# Editing a minibinder against a Coniochaeta EthD domain protein

The site on this EthD domain-containing protein from Coniochaeta sp. 2T2.1 posed a problem of mixed chemistry. Its largely helical surface set acids, histidines and an arginine beside nonpolar side chains, so a binder had to cover greasy patches without stranding nearby charges. All structures and binding effects described here are model predictions, and experiments might show something different.

Target sequence: MASSTAPPRPDKIVCSVSLLKRNPAMTLEEFYHHWEHIHAPLVKPWAERFKFVSYLQVHTTEAHKGGEPIGPEAPGTFVLGEYDGVAVIEAPSFEVFAAAFKDEYYVNTIEPDEWRFVDKKVGVLRARGDSKKII

Starting binder, 93 residues: MKPEEVMKRVDEEVEEGDKTPEPSQADYLEGLRVDLLRTIEEVEENEGDEEEREQAEKHVENLMKSIIFFVKKNGFSRESVLKIYEEASKEVQ

Modelled complex:
């Protein structure tokens, strides 16, 4: 019954992956609280209006920053300890992303809220690509 | 919304603390207050659009819950939070 009433996944989608550092005024718990309970509800109607395919928050909590390896790891494996979260957003195209980030609601509401809980002065590490869903 | 109204809800849900926010924490609290005031205005401006009004009302509640969470977690005194909010109000005027 979890069979989806949601729209089918587009054949071609793109992905933006952003690694975030928290506002230094905040603890990790405060950062995740704001991100999930203030920011995400602001993002949701905007993401729906622009037909984003998904919005995923990865909370790299203290337990995950220094945890035991999940399995065998190659020499030189790096555990992401200096970042506090990963935002993964999928959309039909980068043109959709470009339009969404120019939108008045993003500029006046979402972007100002990003500055409240994300340390944007130290930068956001970003990767872009084509999204391929295997399962 | 006036500083006293925010502090009334804080008083109902949070035990009195004895800590003073650091400047960066005070900035964060002030930012949440600014967002709260703006969002309350949005509720009033969207009388004819039930969906937008409902979204704004949920955001008001989310902001208040987050202010309470932050004050409670850090043990801030009511006086120090009230002072921050009163000073921000004067600057807007």

The binder was modelled to engage through two helices. From helix 2, Y28 lay against target M26, H34 and R116, while D35 paired with R116. Helix 3 ran from target P45 and L42 past I38 to E29 and E30. In each round, a script edited the best design so far, the incumbent.

## Round 1: K73->Q + N74->Y

Versus the incumbent, the K73->Q + N74->Y variant was probably a much weaker binder. On helix 3, K73 had formed a salt bridge with target E29, and N74 a hydrogen bond with target E30. The variant could not be placed reliably. Removing a charge while adding a bulky ring may have spoiled the fit to these acids.

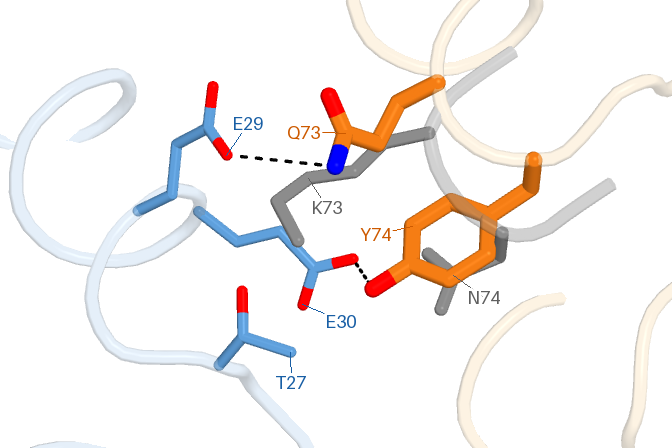
K73->Q + N74->Y near target T27, E29 and E30, with old side chains gray, new ones orange and target residues blue. These views use one predicted model apiece and draw its polar contacts as dashes; some don't hold up in repeat predictions, and the text doesn't count them.

## Round 2: Q25->L + F69->N

Predicted binding after Q25->L + F69->N deteriorated sharply. Q25, on helix 2, had only grazed target A25, whereas F69, on helix 3, had rested against target E29, E30 and H33. No dependable complex emerged. Replacing that broad ring with a small amide seemed the likelier cause, although the edits were not separated.

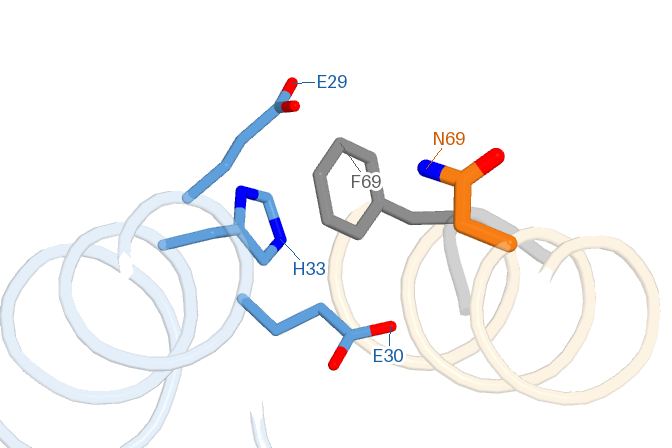
F69->N with target E29, E30 and H33.

## Round 3: Q55->E + S66->V

The Q55->E + S66->V variant's computed affinity was far below the incumbent's. Both positions lay on helix 3, where Q55 had hydrogen-bonded to target Y105 and S66 to target H33. The variant's placement was uncertain. Valine cannot replace the serine's hydrogen bond, and glutamate brought charge beside nonpolar target P45; either might have hurt.

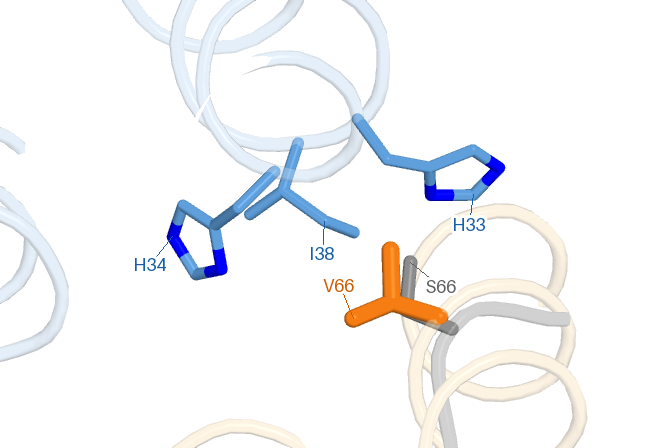
S66->V with target H33, H34 and I38.

## Round 4: L32->E + H59->Y

The predicted outcome for L32->E + H59->Y was a large loss against the incumbent. L32, on helix 2, had skimmed target H34, I38 and R116, and H59, on helix 3, had leaned on target L42. No credible binding mode remained. A partly buried acid or an oversized ring could each have disturbed the packing.

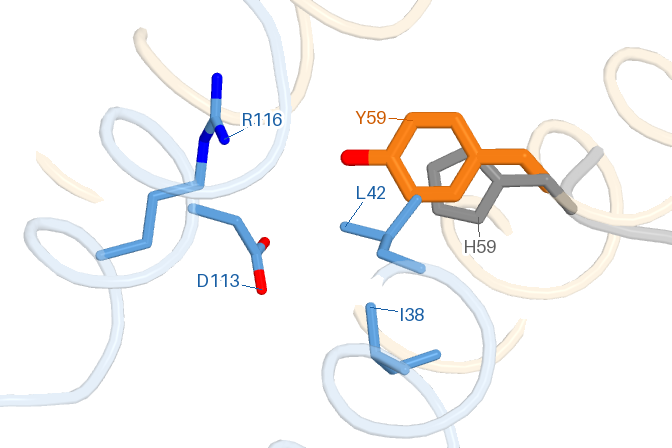
H59->Y with target I38, L42, D113 and R116.

## Round 5: D18->E + S66->E

With D18->E + S66->E, modelled recognition of the target improved greatly. Binder loop position 18 had no lasting contact before or after. E66 kept the serine's hydrogen bond to target H33 and contact with I38, and added packing against H33 and H34 plus a hydrogen bond to the H34 backbone. Its longer reach and polar tip plausibly explained the gain, though it was not tested alone. Both edits entered the incumbent.

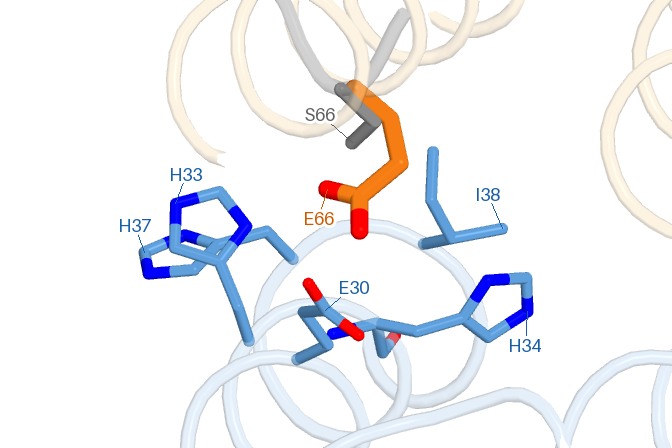
S66->E with target E30, H33, H34, H37 and I38.

## Round 6: D35->Y + E66->I

Relative to the incumbent, D35->Y + E66->I probably gave a far weaker binder. Tyrosine removed the charge that had paired binder D35 with target R116, and isoleucine could not reproduce the hydrogen bonds from E66 to target H33 and H34. With both helices stripped of a polar anchor, the variant found no reliable position.

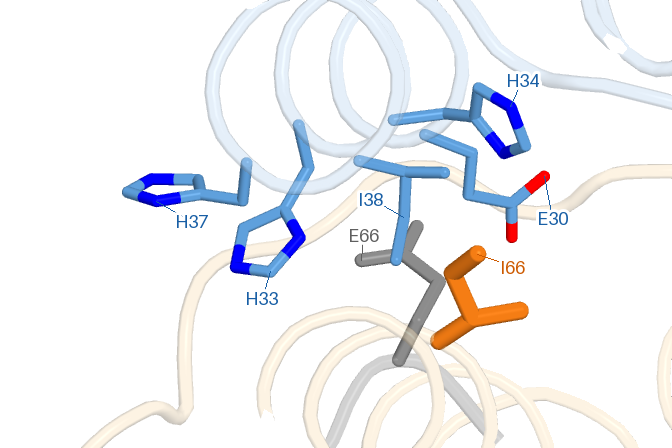
E66->I, laid onto the earlier design's pose, with target E30, H33, H34, H37 and I38.

## Round 7: G31->F + L32->W

Computed binding after G31->F + L32->W fell steeply. On helix 2, the G31 backbone had hydrogen-bonded to target R116, and L32 had brushed target H34 and R116. The resulting complex was ill-defined, perhaps because two large rings could not fit where the helix approached the target so closely.

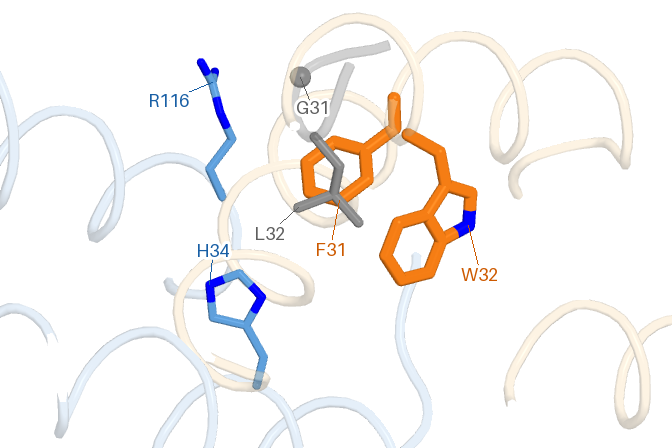
G31->F + L32->W, laid onto the earlier design's pose, with target H34 and R116.

## Round 8: S24->G + E79->K

The S24->G + E79->K variant's predicted affinity was higher than the incumbent's. On helix 2, S24 had rested on target A25, which glycine only grazed. Position 79, on helix 4, made no steady target contact with either charge. The contacts did not explain the gain. Both edits were carried forward.

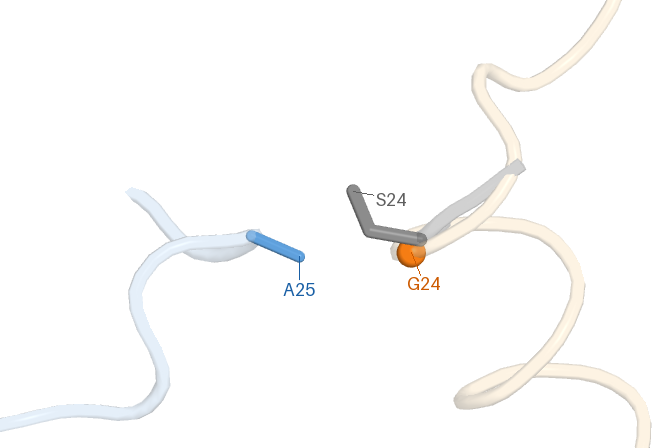
S24->G with target A25.

## Round 9: N46->Y + K83->E

The modelled outcome for N46->Y + K83->E was a wash. Neither position 46 on helix 2 nor position 83 on helix 4 engaged the target before or after, which probably explained why an added ring and a reversed charge mattered so little. The incumbent was retained.

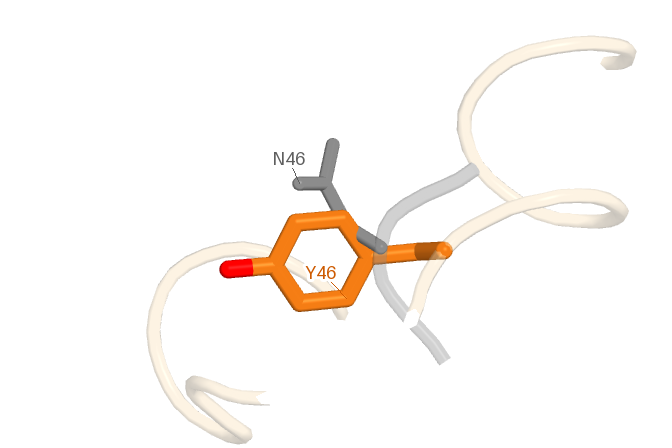
N46->Y, with no target residue close enough to be drawn.

## Round 10: G24->A + D35->M

With G24->A + D35->M, predicted recognition deteriorated greatly. Binder A24 regained packing against target A25. M35 still lay against target R116 but lost the salt bridge, and binder Q55 lost its hydrogen bond to target Y105. Methionine also removed the like-charge pairing with target D113, but any relief was evidently insufficient. Neutral packing appeared a poor substitute for an ion pair.

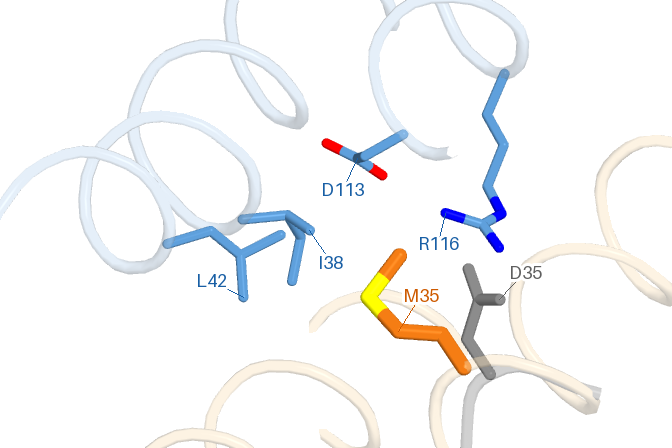
D35->M with target I38, L42, D113 and R116.

## Round 11: Q55->W + K73->N

Versus the incumbent, the Q55->W + K73->N variant was probably an equally good binder. W55 gave up the hydrogen bond to target Y105 but covered L42 as well as P45. Binder K73 had by then bridged target E29 and E30 and hydrogen-bonded to T27; N73 only touched and hydrogen-bonded to E30. Added nonpolar contact may have offset the lost charge, or neither original residue was essential. The edits were not kept.

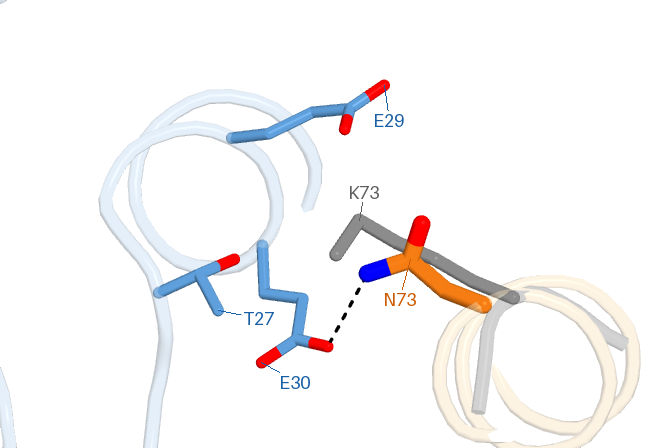
K73->N with target T27, E29 and E30.

## Round 12: Q25->V + D35->N

Modelled binding after Q25->V + D35->N worsened substantially, leaving no trustworthy complex. Binder Q25 had made only glancing contact with target A25. Asparagine preserved the size of D35 but not its charge, again pointing to the salt bridge with target R116, although valine, a poor helix former, could have contributed.

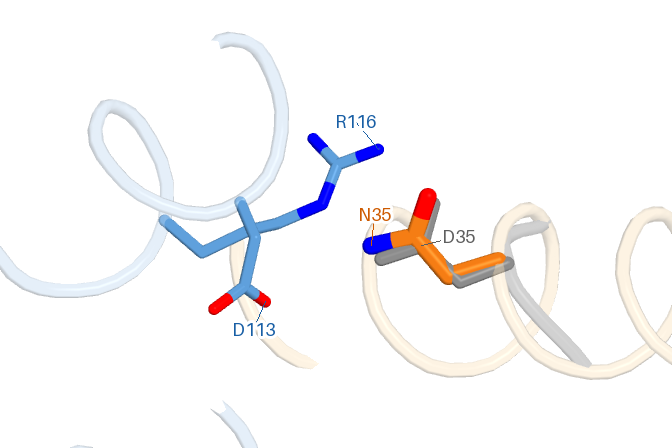
D35->N, laid onto the earlier design's pose, with target D113 and R116.

## Round 13: E22->K + K83->E

The E22->K + K83->E variant's expected affinity was about the same as the incumbent's. Both charge reversals, in a loop and on helix 4, lay outside the contact surface. Binder E66 lost its hydrogen bond to the target H34 backbone, suggesting that this bond alone was not decisive. The incumbent stood.

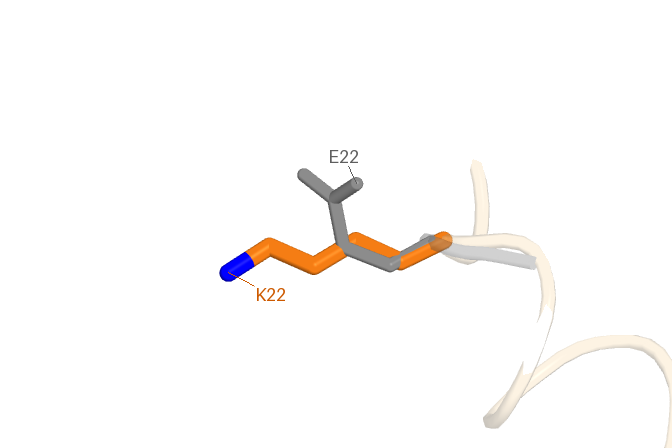
E22->K, with no target residue near enough to be drawn.

## Round 14: E42->N + F69->N

Against the incumbent, the computed outcome for E42->N + F69->N was a heavy loss. Position 42, on helix 2, had no steady target contact either way. N69 scarcely reached target H33, where the ring had covered E29, E30 and H33. Binder L63 also lost target I38, and E66 lost its H33 packing and H34 backbone bond. The phenylalanine therefore seemed to help seat helix 3.

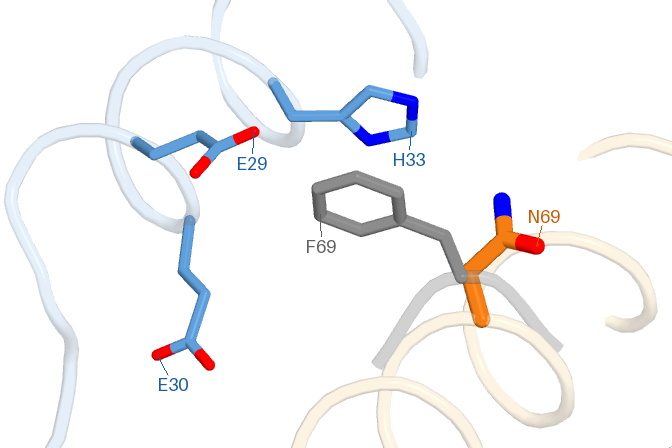
F69->N with target E29, E30 and H33.

## Round 15: L32->F + F69->K

With L32->F + F69->K, predicted recognition declined severely, and the binder had no well-defined placement. Lysine might have complemented target E29 and E30, but it lacked the flat face that F69 had presented to them and to H33. A ring at binder position 32 may also have crowded target H34 and R116.

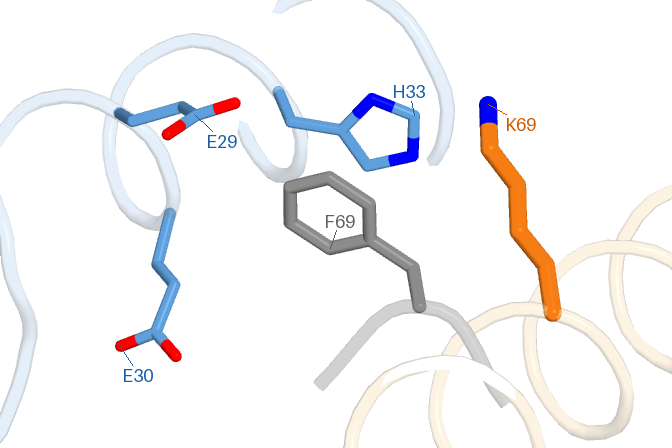
F69->K with target E29, E30 and H33.

## Round 16: D35->Y + E42->R

Compared with the incumbent, the D35->Y + E42->R variant was probably a much weaker binder. It could not be positioned with any certainty. Because binder E42 had made no lasting target contact, suspicion fell mainly on the bulky, neutral tyrosine that replaced the acid facing target R116.

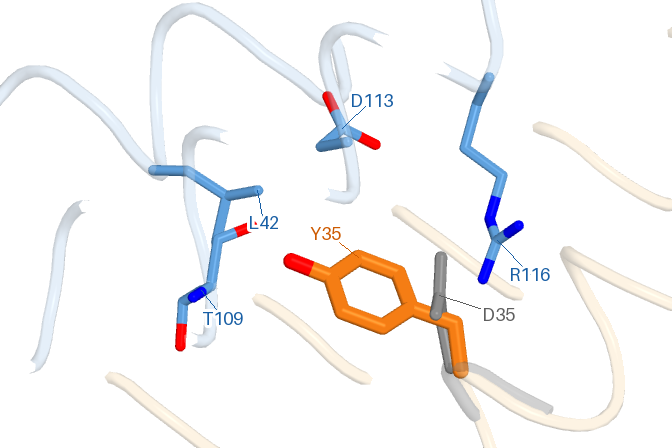
D35->Y, laid onto the earlier design's pose, with target L42, T109, D113 and R116.

## Round 17: D35->E + F69->M

Predicted binding after D35->E + F69->M dropped sharply, with no reliable complex, although both edits were conservative. Glutamate kept the charge but may have been misplaced for target R116 or too near D113. Methionine stayed nonpolar but offered no ring to target H33. Which change mattered remained unresolved.

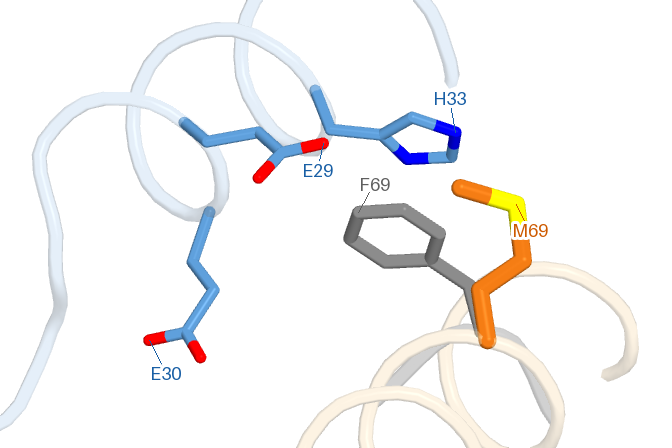
F69->M, laid onto the earlier design's pose, with target E29, E30 and H33.

## Round 18: G31->W + E66->T

The G31->W + E66->T variant's modelled affinity was far lower than the incumbent's. Binder W31 lay against target R116, which glycine by then only brushed. T66 kept the hydrogen bond to target H33 and packing on H33 and I38, but lost both interactions with H34. Shorter reach at 66, crowding at 31, or both may have been responsible.

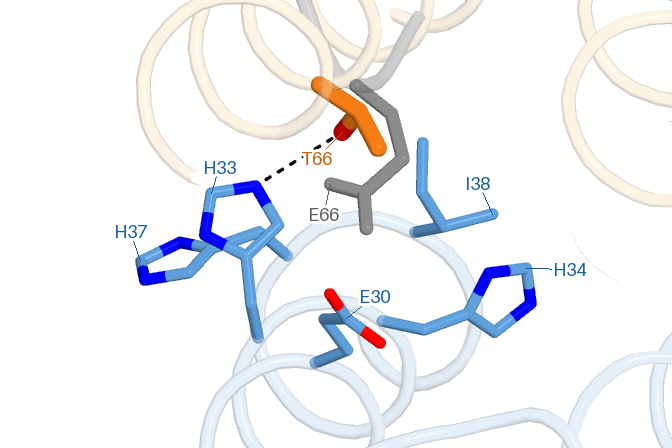
G31->W's companion edit, E66->T, with target E30, H33, H34, H37 and I38.

## The resulting design

The best design carried D18->E + S24->G + S66->E + E79->K. It was predicted to bind far better than the start, with a confidently modelled interface.

Final sequence: MKPEEVMKRVDEEVEEGEKTPEPGQADYLEGLRVDLLRTIEEVEENEGDEEEREQAEKHVENLMKEIIFFVKKNGFSRKSVLKIYEEASKEVQ

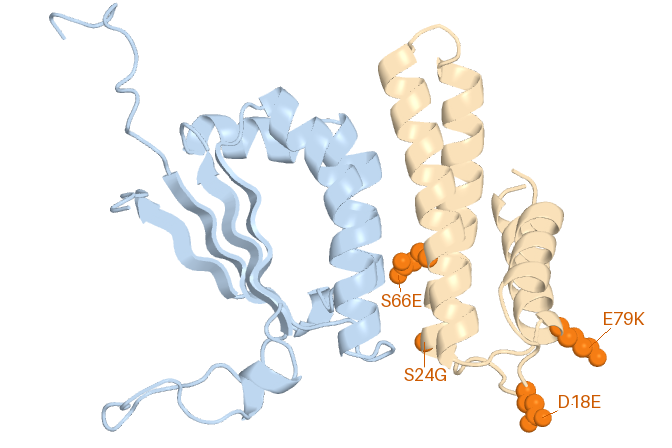
The whole final complex, with the target pale blue, the binder pale orange and side chains that differ from the start as orange spheres.

## What this target wants

Edits always came in pairs, so single-residue preferences were inferences. The predictions favored three binder positions most clearly: a short acid at 35 to pair with target R116, a long glutamate at 66 to reach target H33, H34 and I38, and a phenylalanine at 69 to cover target E29, E30 and H33. Every variant that replaced D35, E66 or F69 was predicted to bind much more weakly.

Around these, binder Y28 covered target M26, H34 and R116, while H59 and L63 supplied packing for target L42 and I38. Binder F70, K73 and N74 met the acidic end of the site with a ring, a positive charge and a hydrogen bond. Positions 55 and 73 tolerated tryptophan and asparagine together, and the edits at 22, 46 and 83 made little difference.

The predictions disfavored rings at 31 and 32, beta-branched residues at 66, and any loss of the charge at 35 or the ring at 69. Overall, they favored keeping helix 2 compact beside target R116 and giving helix 3 enough polar reach to engage the target's histidines.